# Editing an antibody Fv against a DUF2624 protein

A tyrosine near the target's C-terminus, offering both an aromatic face and a hydrogen-bonding hydroxyl, lay where the two chains of the starting antibody converged. The target was a DUF2624 domain-containing protein from Bacillaceae.

Target sequence: MNSMLKKMILNKLKQVSTEELLHYSKQYDIPVTKRQAEQITAYLRKTEFDPFSEKERMVLFKELAKMTNVETAKKANKLFKQLTKEYGIDSWFY

Starting Fv: VH: EVQLQQSGAELVKPGASVKLSCTASGFLIRRYPIHWVKQRPEQGLEWIGRIDPYDGDTKYDPKFQGKATITADTSSNSAYLQLSSLTSEDTAVYYCSRALPLGTLAYWGQGTLVTVSA VL: DIQMTQSPSSLSASLGGKVTITCKASQDIQFKLAWYQHKPGKGPRLLIHYADILHPGIPSRFSGSGSGRDYSFSISNLEPEDIATYYCLQHYSPPTFGGGTKLEIK

The two are predicted to dock like this:
């Protein structure tokens, strides 16, 4: 049961479009340029990762910081924590 | 704390229009779609439509196109439902709800009763 | 348009007992199903979403399960506060609700 939402989260991360990412970046005030969005989506599509692993997730946020900046990565991490709590799934990530 | 406060009950005549409000606290309305849901007396729930307050994009159930107009005002942190050409079929409680990003209607207002009476 | 068939339309049960409510979708909704408690004069309260994920603050005596088109919701250790109408909602497409189940405690 829980594994299906995990699969949906991973699929969404692997399949997010540049346009969707730019929309969310503006909606949540997490600044990302078009070039950065293209880099992020290409990275997500090409990289095998488990976002539920704390170690692998920290690698994802470090790569996000390299493609953008530290402040953007911090904002994205904060939004991630907020959303996992709202969904009642924050324990999946510890 | 996430809350949605809805406007007070309305008693209106057939043929008139009414505008209901839904004011958010604990979050910025521009970050979340706002949905409207109808419940007629002793009946179930019907989805009316939703607005993305960021860009004003709306969607409606076909049964409510032409009846309902959903708007938002980010400066007042509020969403609105306008109902036109009221009939007795419009007598209902109307709820607003905030969706989570993946579509779950997680938070709800207390409801506004609209009574259409000749 | 996805139709949700909720059963039963009403239930009567004893304090401390268990009840089960079902919803069947007209097509596969990929676990995008939520359960709500609704009391007069209040807005619906989200209990469970994605078929089996408990919303924060909801007691564990509420549970959900299912897949594809077929979903179930259960309340164990029934309490007087559980008197309400319960709805399922699919959010795979534009949302549609089940017809509701009125629960009474005898």
């Amino acid at each position: 049961m829980n594994s299906m939402l995990k699969k949906m989260i991973l699929n969404k991360l692997k399949q997010v479009s540049t346009e969707e990412l730019l929309h969310y970046s503006k909606q949540y005030d997490i600044p990302v340029t078009k070039r950065q969005a293209e880099q992020i989506t290409a990275y997500l599509r090409k990289t095998e990762f488990d976002p539920f692993s704390e170690k692998e997730r920290m690698v994802l946020f470090k790569e996000l910081a390299k493609m953008t900046n530290v402040e953007t990565a911090k904002k994205a991490n904060k939004l991630f924590k907020q959303l996992t709590k709202e969904y009642g799934i924050d324990s999946w990530f510890y | 704390e996430v809350q949605l406060q809805q406007s007070g009950a309305e008693l209106v005549k057939p043929g008139a229009s009414v505008k209901l409000s839904c004011t958010a606290s604990g979050f910025l309305i521009r970050r979340y779609p706002i949905h409207w849901v109808k419940q007629r007396p002793e009946q179930g729930l019907e989805w009316i439509g939703r607005i993305d307050p960021y860009d004003g994009d709306t969607k409606y159930d076909p049964k409510f196109q032409g009846k309902a107009t959903i708007t938002a005002d980010t400066s007042s942190n509020s969403a609105y439902l306008q109902l036109s050409s009221l009939t007795s079929e419009d007598t209902a409680v109307y709820y607003c709800s905030r969706a989570l990003p993946l579509g779950t209607l997680a938070y709800w207002g207390q409801g506004t009763l609209v009574t259409v009476s000749a | 348009d996805i139709q949700m068939t909720q059963s039963p339309s009403s239930l009567s049960a004893s304090l401390g007992g268990k009840v089960t409510i079902t919803c069947k979708a007209s097509q596969d909704i990929q676990f995008k199903l939520a359960w709500y408690q609704h009391k007069p004069g209040k807005g619906p309260r989200l209990l469970i979403h994605y078929a089996d994920i408990l919303h924060p603050g909801i007691p564990s005596r509420f549970s959900g399960s299912g897949s594809g088109r077929d979903y179930s919701f259960s309340i164990s250790n029934l309490e007087p506060e559980d008197i309400a109408t319960y709805y399922c909602l699919q959010h795979y497409s534009p949302p549609t609700f089940g017809g509701g189940t009125k629960l009474e405690i005898k």

All structures were predicted, and binding effects were computed from their interfaces rather than measured. Numbering is sequential along each chain. Antibody residues are marked VH or VL, and unmarked residues belong to the target.

That tyrosine, Tyr87, met VH Leu100, VH Pro101 and VH Leu102 of CDR-H3, as well as framework VL His49. Beside it, Glu86 formed a salt bridge with VH Arg98. CDR-H1 engaged Gln27, Tyr28 and Asp29, while VL covered the hydrophobic N-terminal region.

## Variant 1: VH p.Asp55Asn + p.Leu100Thr; VL p.Asp52Glu + p.His55Arg

These edits were predicted to diminish binding, and the starting design was kept. Originally, VH Leu100 lay against Glu86 and Tyr87, VL Asp52 met Met1, and the other two residues only grazed the target. The variant could not be placed reliably. Shortening the leucine may have removed useful hydrophobic cover, but no edit was isolated.

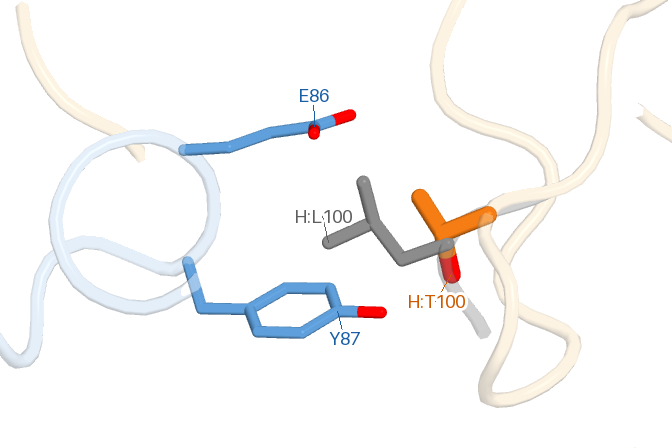
VH p.Leu100Thr is shown with the old side chain gray, the new one orange, and target Glu86 and Tyr87 blue. Only one of the repeated predictions is pictured each time, with dashes for its possible hydrogen bonds; the text follows the consensus of the predictions, so the two can differ.

## Variant 2: VH p.Tyr107Leu; VL p.Phe31Tyr

This pair was predicted to be tolerated, without gain, and was not adopted. In CDR-L1, VL Tyr31 kept the phenylalanine's contact with Met4 but lost Met1, while VH Leu107 gave up a marginal approach to Glu86. New hydrogen bonds, from the VH Arg30 backbone to Gln27 and from VL Asp52 to Asn2, may have compensated.

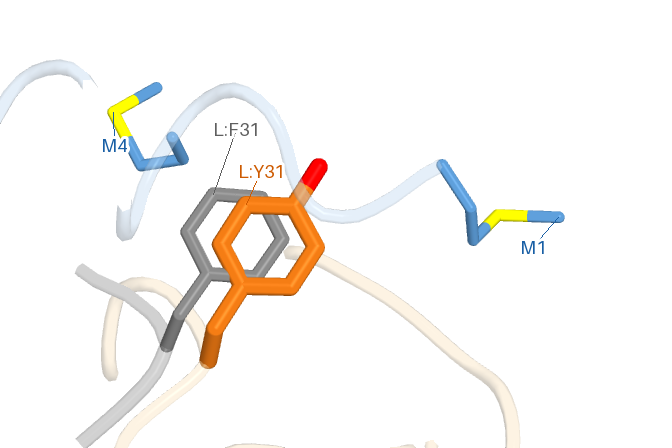
VL p.Phe31Tyr is shown with target Met1 and Met4.

## Variant 3: VH p.Ile34Met + p.Ala99Thr + p.Leu100Ser; VL p.Asp52Gln

The predicted effect was negative, so the starting design stood. VH Ile34 and VH Ala99 had made no persistent contact, and VL Asp52 had rested on Met1. As in variant 1, a small polar residue replaced the leucine covering Glu86 and Tyr87, and no dependable complex emerged. Both variants also changed VL Asp52, leaving the cause ambiguous.

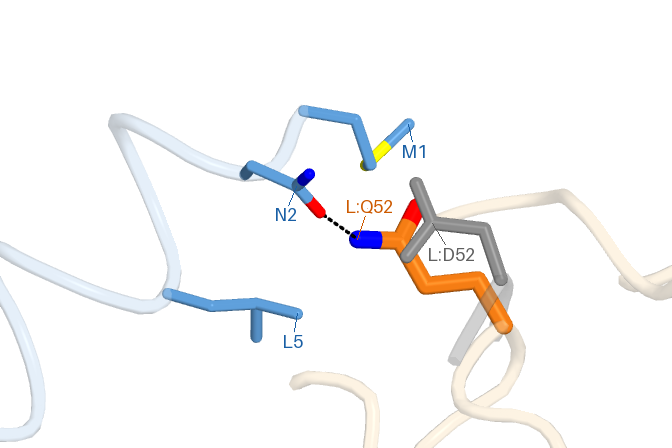
VL p.Asp52Gln is shown with target Met1, Asn2 and Leu5.

## Variant 4: VH p.Leu102Glu; VL p.Gln30Gly + p.Leu54His

The modelled interaction got stronger, and all three edits entered the best design so far. VH Leu102 had engaged Tyr87 through packing and a backbone hydrogen bond, whereas the glutamate hydrogen-bonded to Tyr24. Tyr87 gained a contact with VL Tyr50 and exchanged packing against VH Pro101 for a bond to that residue's backbone. VH Arg30 and VH Arg31 lost their salt bridges to Asp29.

Both edited VL positions stayed peripheral. The pairing of a carboxylate with the Tyr24 hydroxyl was therefore a plausible, though unproven, source of the gain.

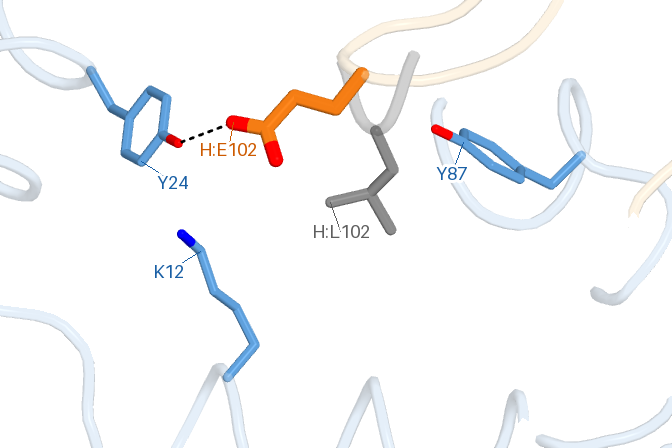
VH p.Leu102Glu is shown with target Lys12, Tyr24 and Tyr87.

## Variant 5: VH p.Gly103Pro + p.Tyr107Arg

These CDR-H3 edits were computed to be unfavorable and were dropped. The glycine's faint contact with Tyr87 and the tyrosine's with Glu86 disappeared. So did the hydrogen bonds joining VH Pro101 to Tyr87 and VH Glu102 to Tyr24, perhaps because proline constrained the loop. Restored Asp29 salt bridges and a bond from VH Tyr32 to Glu86 did not make up the difference.

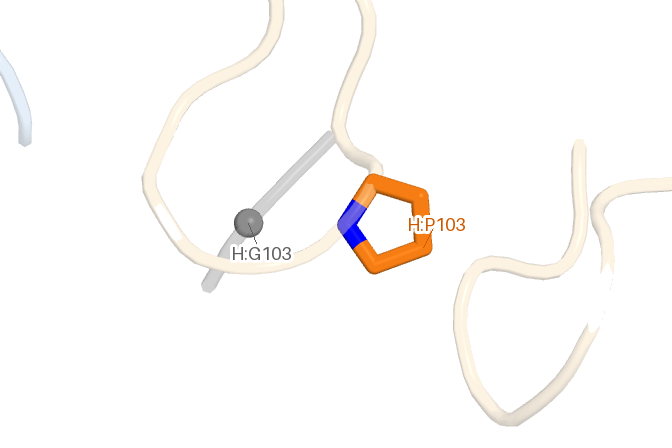
VH p.Gly103Pro is shown with the old binder laid onto the new pose and no target residue near enough to draw.

## Variant 6: VH p.Pro101Ile; VL p.Phe31Leu

The predicted effect was neutral, and variant 4 remained the best design so far. VH Ile101 preserved the Leu83 contact and the backbone bond to Tyr87 while also reaching Tyr28. VL Leu31 added Met1 and Leu5 to the existing Met4 contact. These extra hydrophobic contacts did not explain the lack of gain.

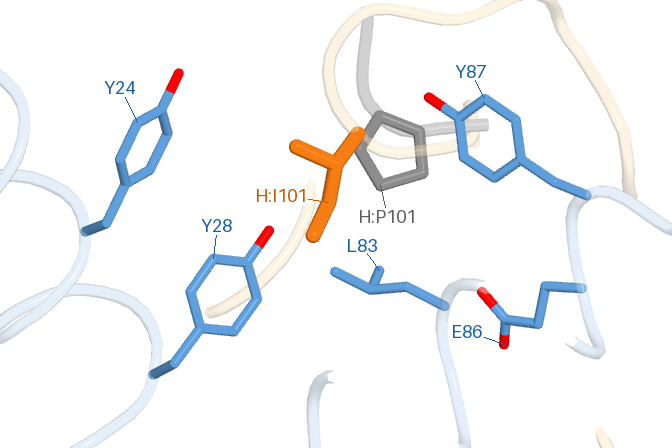
VH p.Pro101Ile is shown with target Tyr24, Tyr28, Leu83, Glu86 and Tyr87.

## Variant 7: VH p.Arg31Met + p.Arg98Met; VL p.Asp52Asn

This combination was predicted to be severely damaging and was discarded. VH Arg31 had lain against Gln27 and Tyr28, VH Arg98 had paired with Glu86, and VL Asp52 had touched Met1 and Asn2. No trustworthy placement remained. Methionine cannot form a salt bridge, so losing the Glu86 pairing probably contributed.

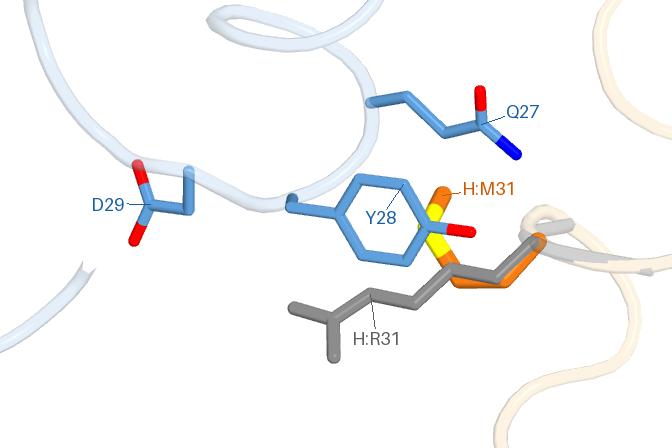
VH p.Arg31Met is overlaid on the earlier design's pose, with target Gln27, Tyr28 and Asp29.

## Variant 8: VH p.Arg31Leu

With this CDR-H1 edit alone, the modelled interaction got much weaker, and arginine was retained. It had bonded to Gln27 through its backbone and packed against Gln27 and Tyr28, whereas leucine gave no reliable complex. A branched, uncharged side chain may have fitted poorly beside acidic Asp29, although the parent model lacked that salt bridge.

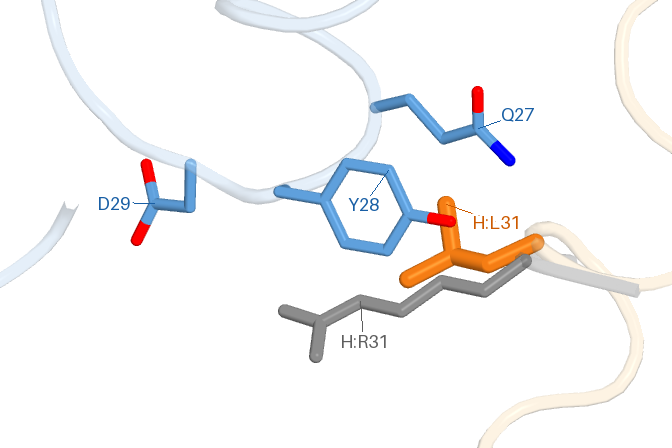
VH p.Arg31Leu is overlaid on the earlier design's pose, with target Gln27, Tyr28 and Asp29.

## Variant 9: VH p.Tyr54Asn + p.Arg98Ala + p.Tyr107Lys; VL p.Phe31Asp

These edits were predicted to diminish binding sharply, and none was kept. The two tyrosines had only brushed Lys26 and Glu86. Likelier liabilities were removing VH Arg98 from Glu86 and putting a charge where VL Phe31 had met hydrophobic Met4, but the new geometry was too uncertain to tell.

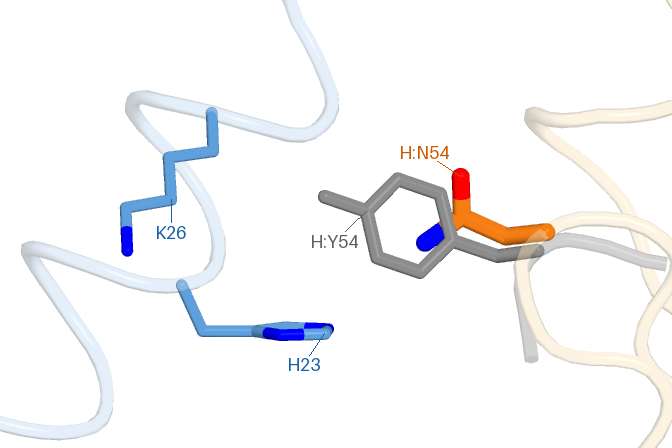
VH p.Tyr54Asn is overlaid on the earlier design's pose, with target His23 and Lys26.

## Variant 10: VL p.Lys32Pro

Proline here was computed to be strongly unfavorable and was rejected. The lysine had scarcely reached Met8, so lost contact did not explain why the variant lacked a well-defined binding position. Proline, which restricts the backbone and has no amide hydrogen, may have distorted CDR-L1.

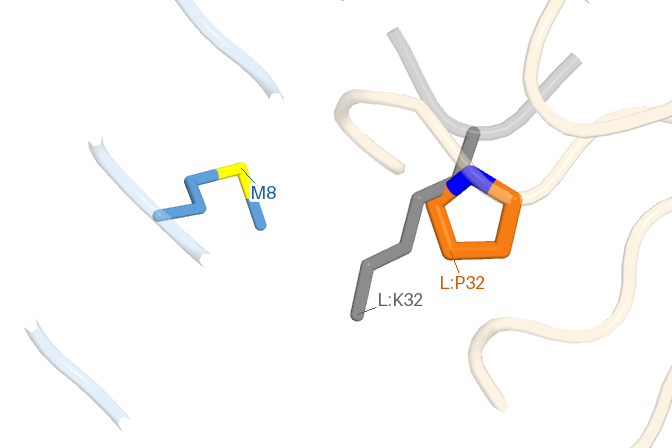
VL p.Lys32Pro is shown with target Met8.

## Variant 11: VH p.Ile29Val + p.Asp52Ile + p.Leu100Thr + p.Pro101Phe

The predicted effect was strongly negative, leaving variant 4 in place. VH Ile29 and VH Asp52 had lacked consistent contacts, whereas VH Leu100 and VH Pro101 together had engaged Leu83, Glu86 and Tyr87. The new complex was unreliable. A small polar residue at VH position 100 was again suspect, but the four effects could not be separated.

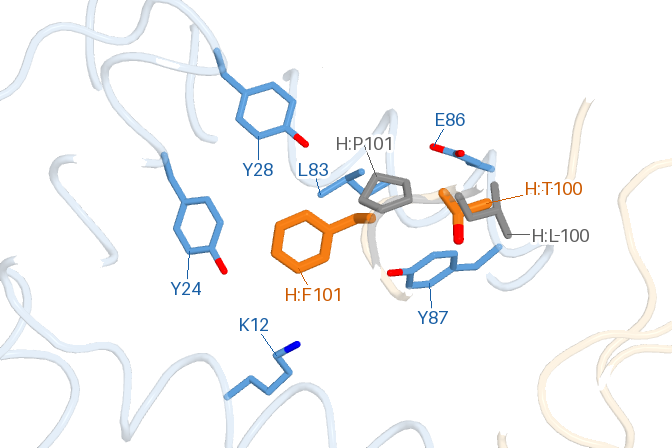
VH p.Leu100Thr + p.Pro101Phe is shown with target Lys12, Tyr24, Tyr28, Leu83, Glu86 and Tyr87.

## Variant 12: VH p.Tyr32Arg; VL p.Gly30Glu

The modelled interaction got far weaker, and neither edit survived. VH Tyr32 had only skimmed Gln82, as VL Gly30 had Met8, yet the variant could not be positioned with confidence. Such slight contacts did not account for the loss, though the added charges may have been hard to accommodate.

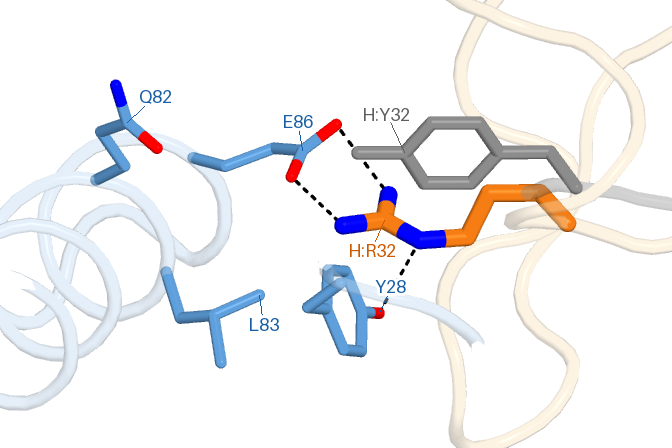
VH p.Tyr32Arg is shown with target Tyr28, Gln82, Leu83 and Glu86.

## Variant 13: VH p.Tyr32Phe + p.Tyr107Phe

Removing these two hydroxyls was predicted to be advantageous, making this the best design so far. VH Phe32 lightly touched Gln27, Tyr28 and Glu86 as well as Gln82. VH Phe107 settled against Glu86, which the tyrosine had only grazed, and VL His55 gained a hydrogen bond to the Glu86 backbone. The less polar rings may have allowed a closer fit, although neither was tested alone.

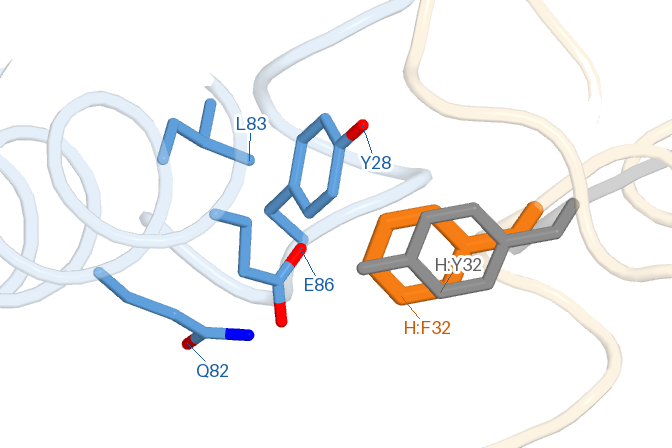
VH p.Tyr32Phe is shown with target Tyr28, Gln82, Leu83 and Glu86.

## Variant 14: VH p.Arg31Met + p.Tyr54Ser + p.Leu100His; VL p.Asp52Thr

This set was computed to be unfavorable and was not carried forward. VH Met31 kept the Gln27 and Tyr28 contacts but lost the Asp29 salt bridge, which had reappeared in the parent. In CDR-H2, VH Ser54 hardly reached Gln27, where tyrosine had covered His23, Lys26 and Gln27.

VH His100 still lay against Glu86 and Tyr87, and VL Thr52 met Met1. However, VL Tyr50 lost Tyr87 and VL His55 lost its bond to Glu86. Together, the losses apparently outweighed some new packing elsewhere.

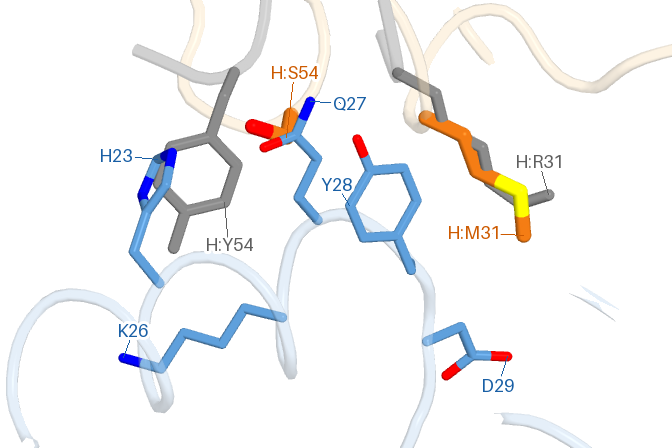
VH p.Arg31Met + p.Tyr54Ser is shown with target His23, Lys26, Gln27, Tyr28 and Asp29.

## Variant 15: VH p.Pro101Phe

On its own, this edit was predicted to boost binding, and it was adopted. Phenylalanine retained the Leu83 contact and the backbone bond to Tyr87 while extending to Tyr24 and Tyr28. VH Phe32 now met Leu83, and new backbone hydrogen bonds joined VH Arg31 to Tyr28 and VH Glu102 to Tyr87.

The ring probably filled this aromatic patch better than isoleucine, which had not reached Tyr24. The loss in variant 11 thus seemed to reflect its other edits or its different parent.

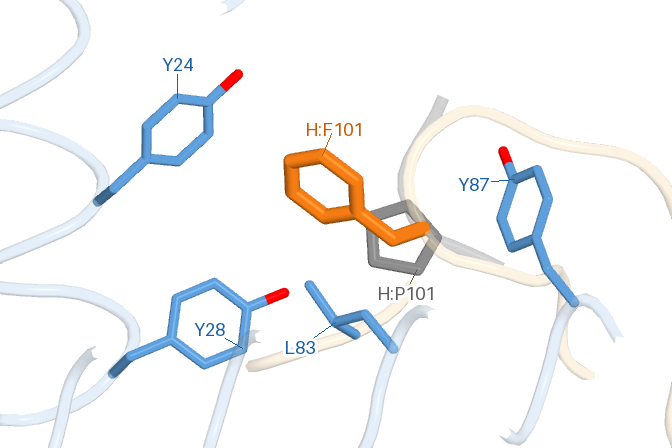
VH p.Pro101Phe is shown with target Tyr24, Tyr28, Leu83 and Tyr87.

## Variant 16: VH p.Ile29Leu + p.Ala99Ser; VL p.Phe31Val + p.His91Tyr

The predicted effect was positive, and all four edits were kept. VL Val31 rested on Met4 as phenylalanine had, and the other three positions made no lasting target contact before or after. VH Glu102 lost its backbone bond to Tyr87. The contacts left the gain unexplained.

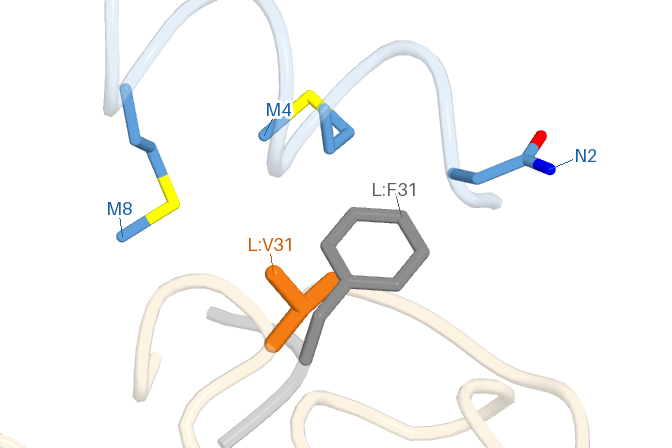
VL p.Phe31Val is shown with target Asn2, Met4 and Met8.

## The resulting Fv and the target's preferences

Variant 16, which also carried the edits of variants 4, 13 and 15, was the overall best. Its interface was confidently modelled, and its predicted interaction was much stronger than that of the starting design.

Final Fv: VH: EVQLQQSGAELVKPGASVKLSCTASGFLLRRFPIHWVKQRPEQGLEWIGRIDPYDGDTKYDPKFQGKATITADTSSNSAYLQLSSLTSEDTAVYYCSRSLFEGTLAFWGQGTLVTVSA VL: DIQMTQSPSSLSASLGGKVTITCKASQDIGVKLAWYQHKPGKGPRLLIHYADIHHPGIPSRFSGSGSGRDYSFSISNLEPEDIATYYCLQYYSPPTFGGGTKLEIK

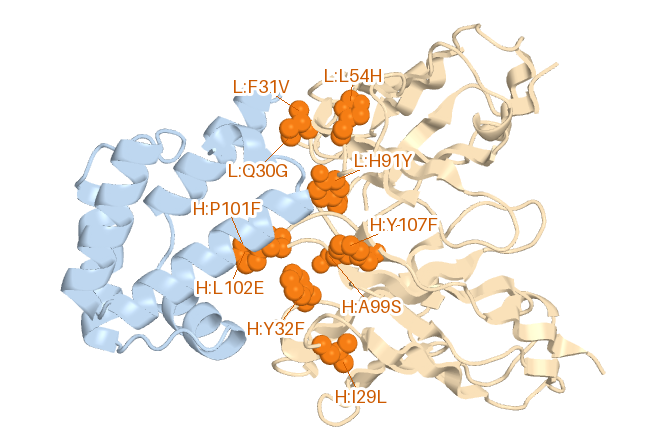
The whole final complex is shown with the target pale blue, the binder pale orange, and side chains differing from the start as orange spheres.

The predictions favored a CDR-H3 that combined hydrophobic packing with matched charges. The clearest evidence supported phenylalanine at VH 101, against Tyr24, Tyr28 and Leu83. Combined edits supported leucine at VH 100 over Glu86 and Tyr87, arginine at VH 98 for Glu86, and phenylalanines at VH 32 and VH 107. They also supported glutamate at VH 102, which finally bonded to Tyr24 and formed a salt bridge with Lys12, despite the like charge of nearby Glu20.

Around this core, the models favored arginine at VH 31 beside Tyr28 and Asp29, tyrosine at VH 54 across His23, Lys26 and Gln27, and a hydrophobic side chain at VL 31 on Met4. They argued directly against leucine at VH 31 and proline at VL 32. Less conclusively, they disfavored small polar residues at VH 100, removal of VH Arg98, proline at VH 103, and positive charges at VH 32 or VH 107.